Designing a nanobody against a cyprinid B30.2/SPRY domain

How does a binder grip a surface made largely of loops, where charged side chains lie among prolines, glycines and exposed backbone? That is the problem posed by this B30.2/SPRY domain-containing protein from Cyprinidae. All structures and outcomes here are computed, and none comes from an experiment.

The target sequence: HDNQRLLQSSVFTAPVTLDPDTASNKLQVSEDYTSVEYVEEKLHVSDNPKRLQEGVLASQGFSSGVHCWDVEVGDSNNWTLGVMGEMVNRKKLCKMDPKNRFWCFRNVDGKYKKGTKPISDFDSNERPNVIRLQLDFDKGELRFIEPFRNSSLCTYTGGFPERVFPYFNTGDPDSPLSLFPANKQNI

The starting nanobody: EVQLVESGGGLVQPGGSLRLSCAASGVTDGTYVMGWFRQAPGKGREFVATHFELEGSDRTNYADSVKGRFTISRDNAGNSVYLQMNSLRAEDTAVYYCLFQVYDSEDSDTSYRYWGQGTQVTVSS

Predicted structure:
Amino acid sequence: HDNQRLLQSSVFTAPVTLDPDTASNKLQVSEDYTSVEYVEEKLHVSDNPKRLQEGVLASQGFSSGVHCWDVEVGDSNNWTLGVMGEMVNRKKLCKMDPKNRFWCFRNVDGKYKKGTKPISDFDSNERPNVIRLQLDFDKGELRFIEPFRNSSLCTYTGGFPERVFPYFNTGDPDSPLSLFPANKQNI
Amino acid sequence: EVQLVESGGGLVQPGGSLRLSCAASGVTDGTYVMGWFRQAPGKGREFVATHFELEGSDRTNYADSVKGRFTISRDNAGNSVYLQMNSLRAEDTAVYYCLFQVYDSEDSDTSYRYWGQGTQVTVSS
């Protein structure tokens, strides 16, 4: 009741779920499509046109409107979160930047990056364990937010020239990435 | 400064066709995306079609609502983009805006968008 009443003056979004057909052979997606973990030995999965060389996509793509999803990253020091353009060549590695149709916030060996650019390190008590992504496709904005303190971690404002899909990657076998519906955490 | 000149809008019956044109000037460097967005009354500006280069290959992308009916193309010699709109429907009524988007050569996380003034497309019997 109260969750829907509080959100009636804002945009409602459907839950984001992972598409295991897009997952690289180093990523195991959970049976309920809400978490992904890195595995040391390659999985025996079918080759298909949708499968990425690295990472995994949500099943939902966006070309309009406002969308929000929360990701638990825990204590992991190796992850990438953001959105990926629909027409990216899924069989080729590239720089994780908007020119290559990635709009990402990353933790690379404990160092935070906006795409390819390092950003200031956080103190250990400021490190995010949960990251909220807010996509406003119409305004061309993607925000990364620490939802407990409601503090901005990084923001893209340059717009999206195509449909984008939520993108996830992890290289930490001990800390999976887990999805939450954003609306439930606001209650 | 980048300037965009749109043309080709108008009034057309359902099932008809229009061709929109957009010429960009004042741009000499960078990686470019050219395309079309539209805004119907009371709605936000929505993606229609783009023409862009990715990994050395030209690519096109379309909103689902226009796929198969609209075709975007580019002048090989210049900075012009076209939108051929066939099988027009009442829901295609909108102001169509030319988009020119450039990515910063030194800061790959930064891009700039330039918009035209818009051209009205009205589909009415």
């Amino acid at each position: 009741h109260d969750n829907q009443r509080l959100l009636q003056s804002s945009v409602f979004t459907a839950p984001v779920t992972l598409d295991p057909d897009t997952a690289s052979n180093k990523l195991q997606v959970s049976e309920d499509y809400t978490s992904v973990e890195y595995v040391e030995e390659k999985l025996h999965v079918s080759d298909n046109p949708k499968r990425l060389q690295e990472g995994v996509l949500a099943s939902q793509g966006f070309s309009s409107g406002v969308h929000c999803w929360d990701v638990e990253v825990g204590d992991s020091n190796n992850w990438t979160l953001g959105v990926m353009g629909e027409m990216v060549n899924r069989k080729k590695l590239c720089k994780m930047d908007p020119k290559n149709r990635f709009w990402c916030f990353r933790n690379v060996d404990g160092k935070y990056k906006k795409g390819t650019k390092p950003i200031s390190d956080f103190d250990s008590n400021e490190r995010p364990n949960v990251i909220r992504l807010q996509l406003d496709f119409d305004k061309g904005e993607l925000r990364f937010i620490e939802p407990f303190r409601n503090s901005s971690l990084c923001t893209y404002t340059g717009g999206f020239p195509e449909r984008v899909f939520p993108y996830f990657n992890t290289g930490d076998p001990d800390s999976p990435l887990s999805l939450f519906p954003a609306n439930k955490q606001n209650i | 400064e980048v300037q965009l000149v749109e043309s080709g809008g108008g009034l057309v019956q359902p099932g008809g066709s229009l061709r929109l044109s957009c010429a960009a000037s004042g741009v000499t460097d960078g990686t470019y995306v050219m395309g079309w967005f539209r805004q119907a009354p009371g709605k936000g500006r929505e993606f229609v079609a783009t023409h862009f280069e990715l990994e050395g290959s030209d690519r096109t992308n379309y909103a689902d609502s226009v796929k198969g009916r609209f075709t975007i193309s580019r002048d090989n010699a210049g900075n012009s983009v076209y939108l051929q709109m066939n099988s027009l429907r009442a829901e295609d009524t909108a102001v169509y805006y030319c988009l020119f988007q450039v990515y910063d050569s030194e800061d790959s996380d930064t891009s700039y968008r330039y918009w035209g003034q818009g051209t009205q497309v009205t589909v009415s019997s």

Numbering runs sequentially along each chain, not by an antibody scheme. Every change is in the binder, and each mutant is compared with the template, the best design so far.

Is Phe52 to Ser deleterious to binding? No, it is predicted to help, and it enters the template. In CDR2, the ring lay against the target's Met87 and Arg101, whereas serine hydrogen-bonds to that arginine. A small polar group seems to suit this spot.

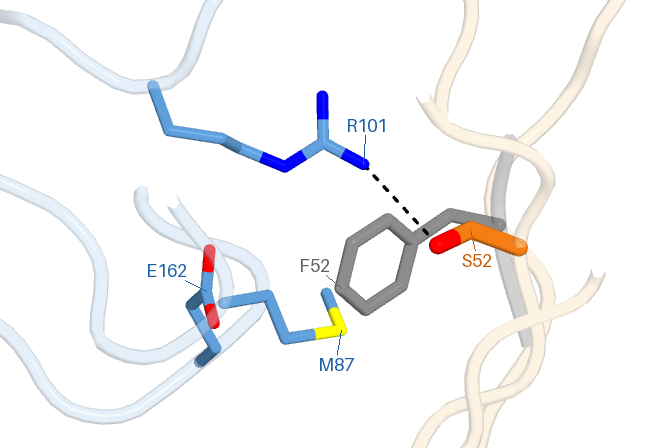
Phe52 to Ser near the target's Met87 and Arg101, with the old side chain gray, the new one orange and target residues blue. These views use one predicted model apiece and draw its polar contacts as dashes; the text follows the consensus of the predictions, so the two can differ.

What happens with Glu55 to Asp, Gln101 to Ile and Ser105 to Asp together? Predicted binding improves, and all three are kept. Asp55 preserves a salt bridge to the target's Lys92, while position 105 has no lasting contact either way. In CDR3, Ile101 covers the target's Gly159 as well as the Pro161 that glutamine touched. That nonpolar fit may help, but no change is isolated.

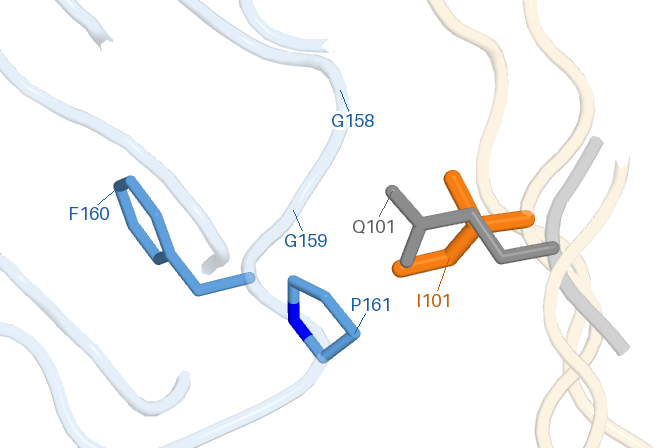
Gln101 to Ile beside target residues Gly158 to Pro161.

Where does Arg113 to Glu land relative to the template? Below it, by prediction. This CDR3 arginine hydrogen-bonded to the backbone of the target's Asp138 and Lys139, but glutamate only rests against Gly158. A carboxylate cannot donate hydrogen bonds, which probably explains the loss.

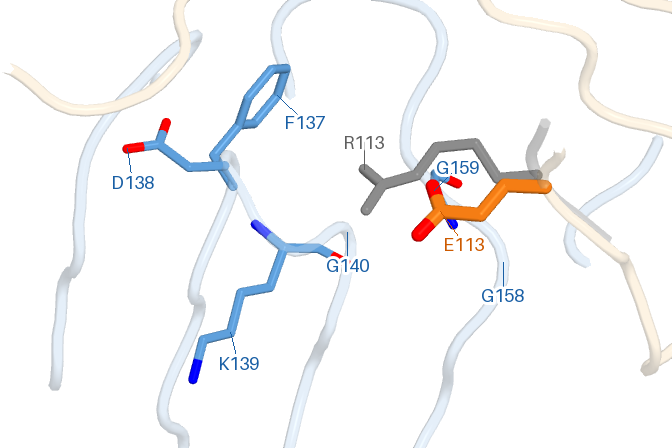
Arg113 to Glu near the target's Asp138, Lys139 and Gly158.

Is Ser52 to Glu with Tyr112 to Gln an upgrade? No, it is a large predicted downgrade. Glu52 forms a salt bridge with the target's Arg101, but the binder's Leu54 loses hold of that arginine and Met87. Gln112 gives up the tyrosine's faint contact with the target's Gly158. Either change could be responsible.

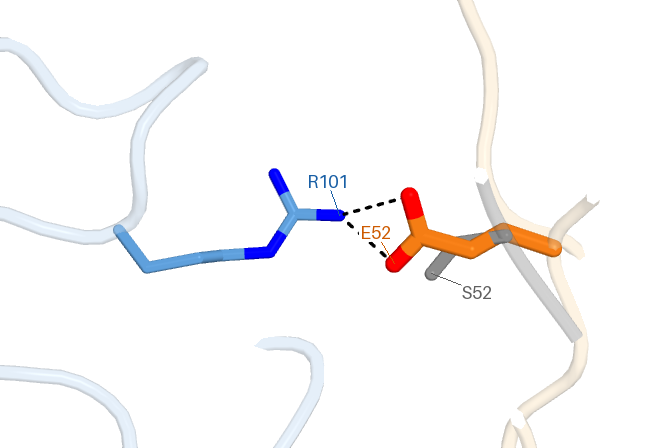
Ser52 to Glu beside the target's Arg101.

Does Tyr103 to Trp harm binding? Yes, in the prediction. Both CDR3 rings lie against the target's Pro98 and Lys99, but tryptophan lacks the hydrogen bond to Arg101, and the binder's Asp109 leaves the target's Gly115 and Thr116. The bulkier ring may displace the loop.

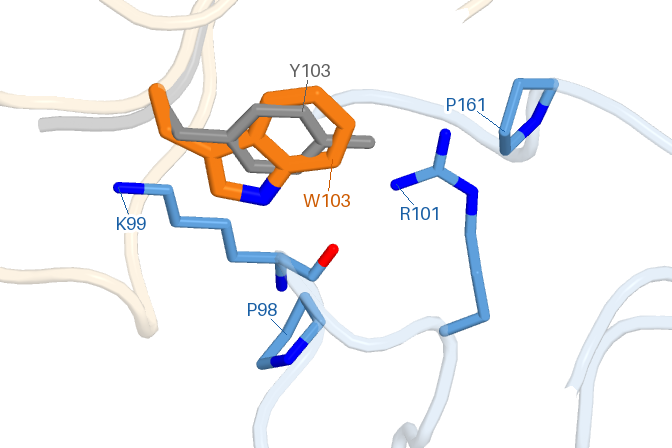
Tyr103 to Trp near the target's Pro98, Lys99 and Arg101.

What becomes of binding with Arg113 to Gln? It is predicted to improve, and the template takes this change. Glutamine keeps a hydrogen bond to the target's Lys139 backbone, trades Asp138 for Thr157, and lies along Gly158 and Gly159. A neutral amide can both donate and accept, which plausibly suits exposed backbone.

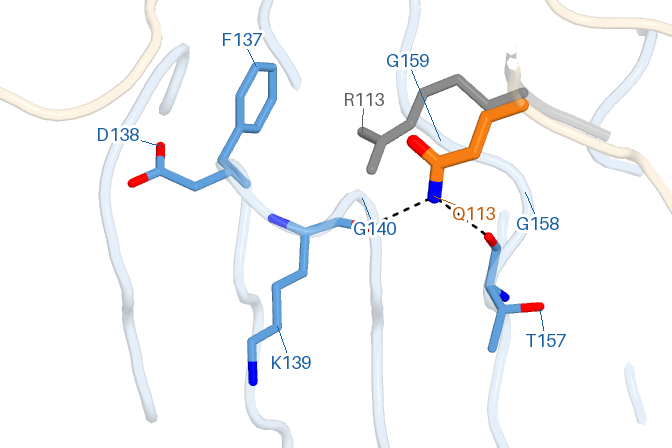
Arg113 to Gln among the target's Lys139, Thr157, Gly158 and Gly159.

Where does Ser52 to Asp fall? Below the template in predicted binding. A salt bridge to the target's Arg101 replaces the hydrogen bond, and the binder's Leu54 again comes away from Met87 and Arg101. With both acids, the ion pair appears to cost neighboring packing.

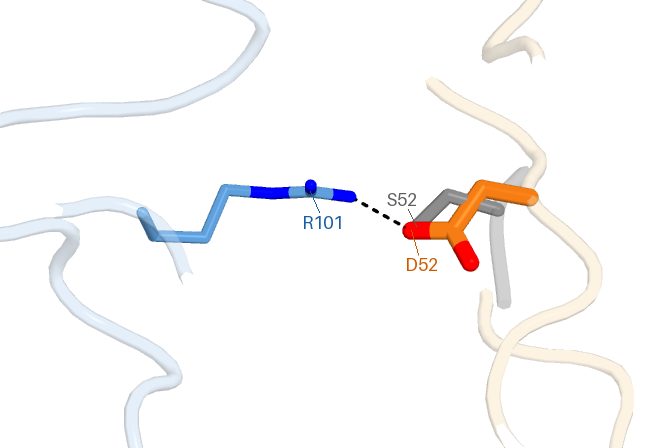
Ser52 to Asp beside the target's Arg101.

Do Thr31 to Tyr, Ile101 to Leu and Ser111 to Lys make an upgrade? No, they make a steep predicted downgrade. In the template, Thr31 of CDR1 hydrogen-bonds to the target's Lys99, Ile101 covers Gly159 through Pro161, and Ser111 grazes Pro98 and Gly158. The mutant cannot be placed reliably on the target, so contacts cannot identify the cause.

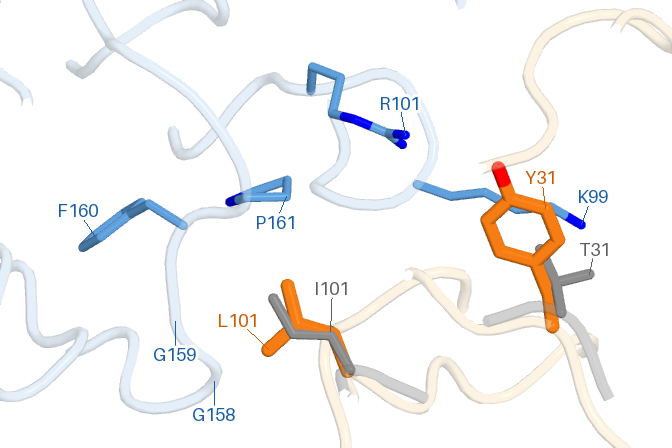
Ile101 to Leu and Thr31 to Tyr, with the target's Lys99 and Gly158 to Pro161.

Is Leu99 to Ile deleterious? No, it is computed to be neutral. This CDR3 leucine only brushes the target's Phe160 and Pro161, and isoleucine makes no lasting contact, so little seems to be at stake. The template keeps leucine.

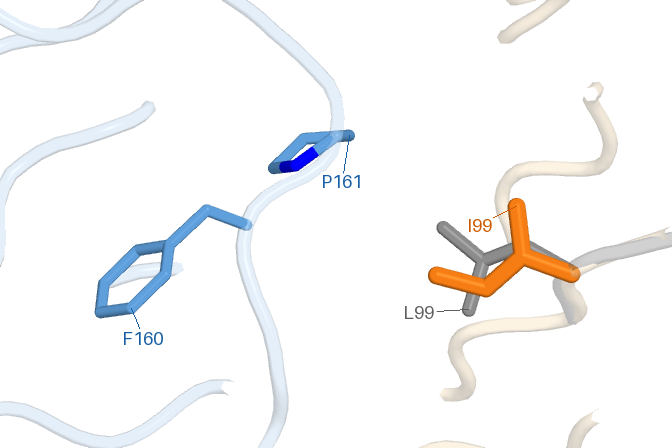
Leu99 to Ile near the target's Phe160 and Pro161.

What happens when the binder carries Thr50 to Trp? Predicted binding deteriorates sharply. Tryptophan retains this CDR2 position's hydrogen bond to the target's Pro161 backbone and spreads onto Phe160 and Glu162, but the binder's Asn61 loses its hydrogen bond to Glu162. Crowding probably outweighs the added contact.

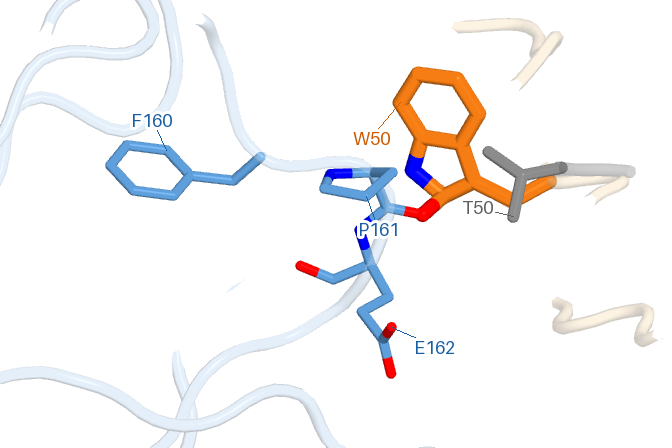
Thr50 to Trp against the target's Phe160, Pro161 and Glu162.

Where does Ser108 to His land? On par with the template, as modelled, and it is not kept. Both residues rest against the target's Asp97, though only serine hydrogen-bonds to it. That CDR3 bond appears dispensable.

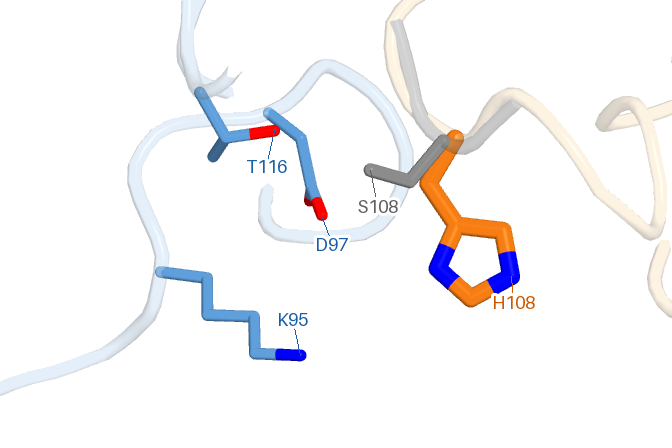
Ser108 to His beside the target's Asp97.

Is Ser111 to Leu an upgrade? No, it is a large computed downgrade. Leucine presses against the target's Pro98 and Gly158, which serine only skimmed. Meanwhile the binder's Ile101 loses the target's Phe160, and Tyr103 loses its hydrogen bond to the target's Arg101. Bulk here may push CDR3 out of position.

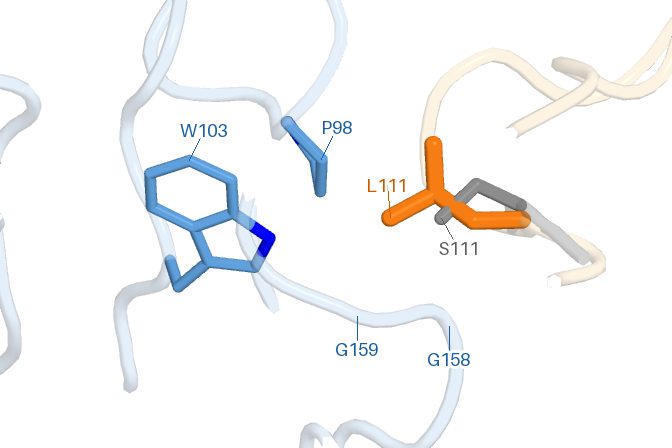
Ser111 to Leu near the target's Pro98 and Gly158.

Is Ser108 to Pro with Gln113 to Arg harmful? Yes, by prediction. Proline still touches the target's Asp97 but without a hydrogen bond, and arginine gives up the target's Thr157 and Gly158. This agrees with the earlier preference for glutamine, although proline may contribute.

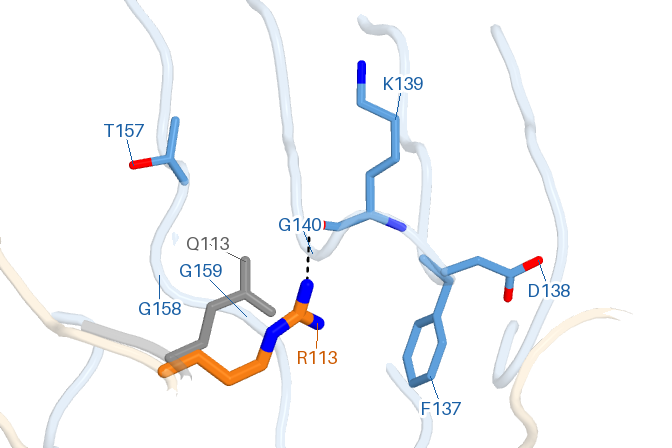
Gln113 to Arg near the target's Lys139, Thr157 and Gly158.

What follows from Glu53 to Trp, Tyr103 to Leu and Asp109 to Trp? Predicted binding deteriorates greatly. Glu53 lay at the fringe of the target's Arg101, Tyr103 met Pro98, Lys99 and Arg101, and Asp109 hydrogen-bonded to Thr116 and the Lys117 backbone. No dependable binding arrangement emerges for the mutant, so the cause stays unresolved.

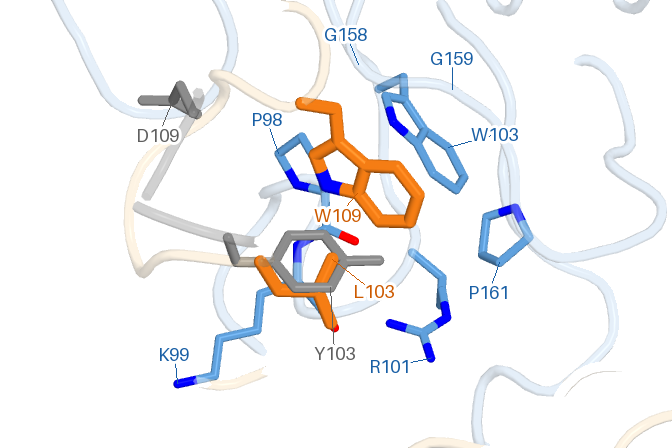
Asp109 to Trp and Tyr103 to Leu, laid onto the template's pose, with the target's Pro98, Lys99 and Arg101.

Where does Val33 to Ala with Leu99 to His land? Above the template in predicted binding, and both are carried forward. Ala33 in CDR1 still touches the target's Pro161, and His99 only grazes Phe160. Elsewhere, the binder's Glu53 backbone and Tyr103 ring engage the target's Arg101, and Asp55 pairs with Lys92. The loops may settle better, but neither change can be credited alone.

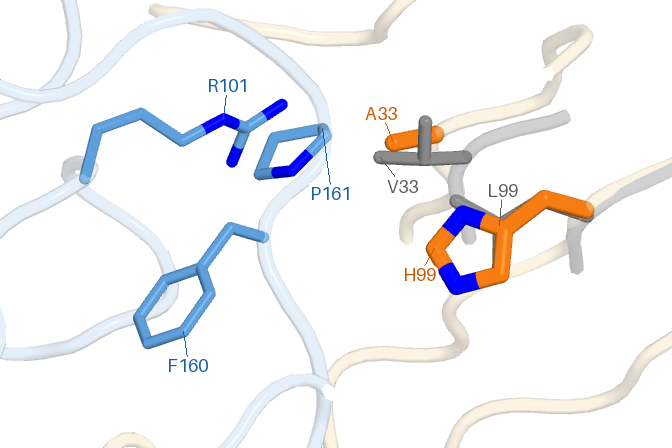
Val33 to Ala and Leu99 to His near the target's Phe160 and Pro161.

Are Asp55 to Leu, Ile101 to Ala and Tyr103 to Phe an upgrade together? No, they are a predicted downgrade. Leu55 forfeits the salt bridge to the target's Lys92, and Ala101 no longer reaches Gly159 through Pro161. Phe103 keeps the tyrosine's partners and adds the target's Pro161. The lost contacts are plausible causes, though unseparated.

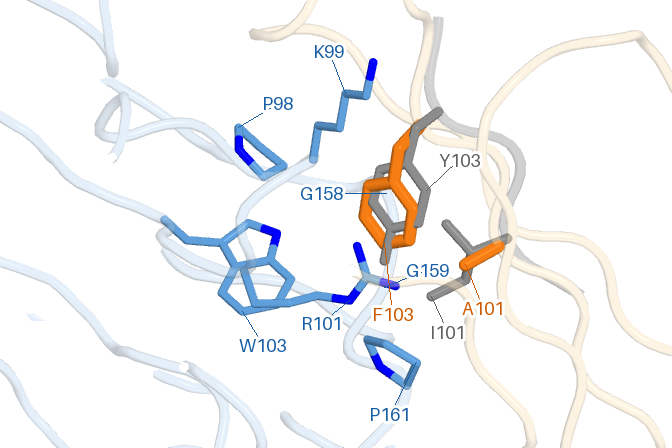
Tyr103 to Phe and Ile101 to Ala among the target's Pro98, Lys99, Arg101 and Pro161.

Is Tyr32 to Phe with Tyr112 to Trp deleterious? No, the pair is predicted to be neutral, and it is not adopted. Position 32 loses a glancing contact with the target's Arg101, and either ring at 112 just skims Gly158. Both positions appear peripheral.

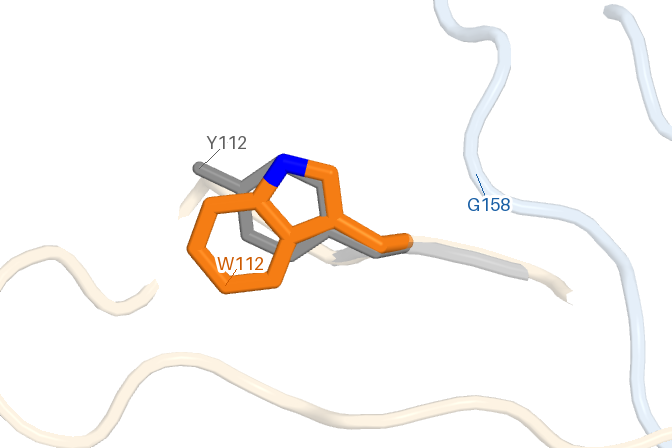
Tyr112 to Trp near the target's Gly158.

What happens with Tyr103 to Phe alone? Predicted binding stays level, so tyrosine remains. Both rings lie against the target's Pro98, Lys99 and Arg101, suggesting that the ring matters more than its hydroxyl. The earlier triple mutant therefore probably suffered at binder position 55, 101 or both.

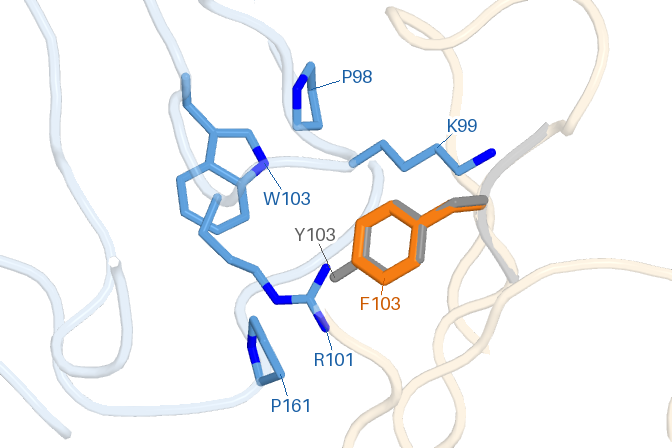
Tyr103 to Phe beside the target's Pro98, Lys99 and Arg101.

The best design overall is the template completed by Ala33 and His99, which also carries Ser52, Asp55, Ile101, Asp105 and Gln113. It is predicted to bind far better than the start, with a confidently modelled interface.

Its sequence: EVQLVESGGGLVQPGGSLRLSCAASGVTDGTYAMGWFRQAPGKGREFVATHSELDGSDRTNYADSVKGRFTISRDNAGNSVYLQMNSLRAEDTAVYYCHFIVYDDEDSDTSYQYWGQGTQVTVSS

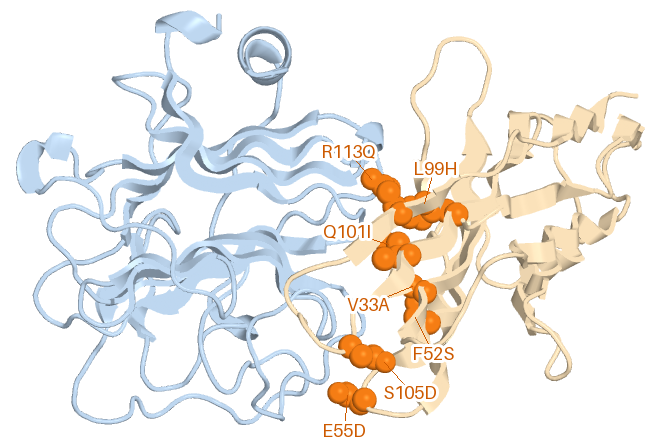
The final complex, with the target pale blue, the binder pale orange and side chains that differ from the start as orange spheres.

So what does this target want? The predictions favor a neutral amide at binder position 113 for the target's backbone at Lys139 and Thr157, tyrosine or phenylalanine at 103 against the target's Pro98, Lys99 and Arg101, and a small uncharged residue at 52. With less certainty, because these were only changed in groups, they favor isoleucine at binder position 101 over the target's Gly159 through Pro161, an acid at 55 for Lys92, aspartate at 109 for Thr116, and Ala33 paired with His99.

The framework also carries the modelled interface: Phe47 lies against the target's Phe137 and Pro161, Asn61 hydrogen-bonds to Glu162, and Asp64 pairs with Arg163.

The predictions argue against acids at binder positions 52 and 113, tryptophan at 50 or 103, and leucine at 111. On this surface, an added salt bridge or a larger side chain can cost more in neighboring contacts than it appears to gain.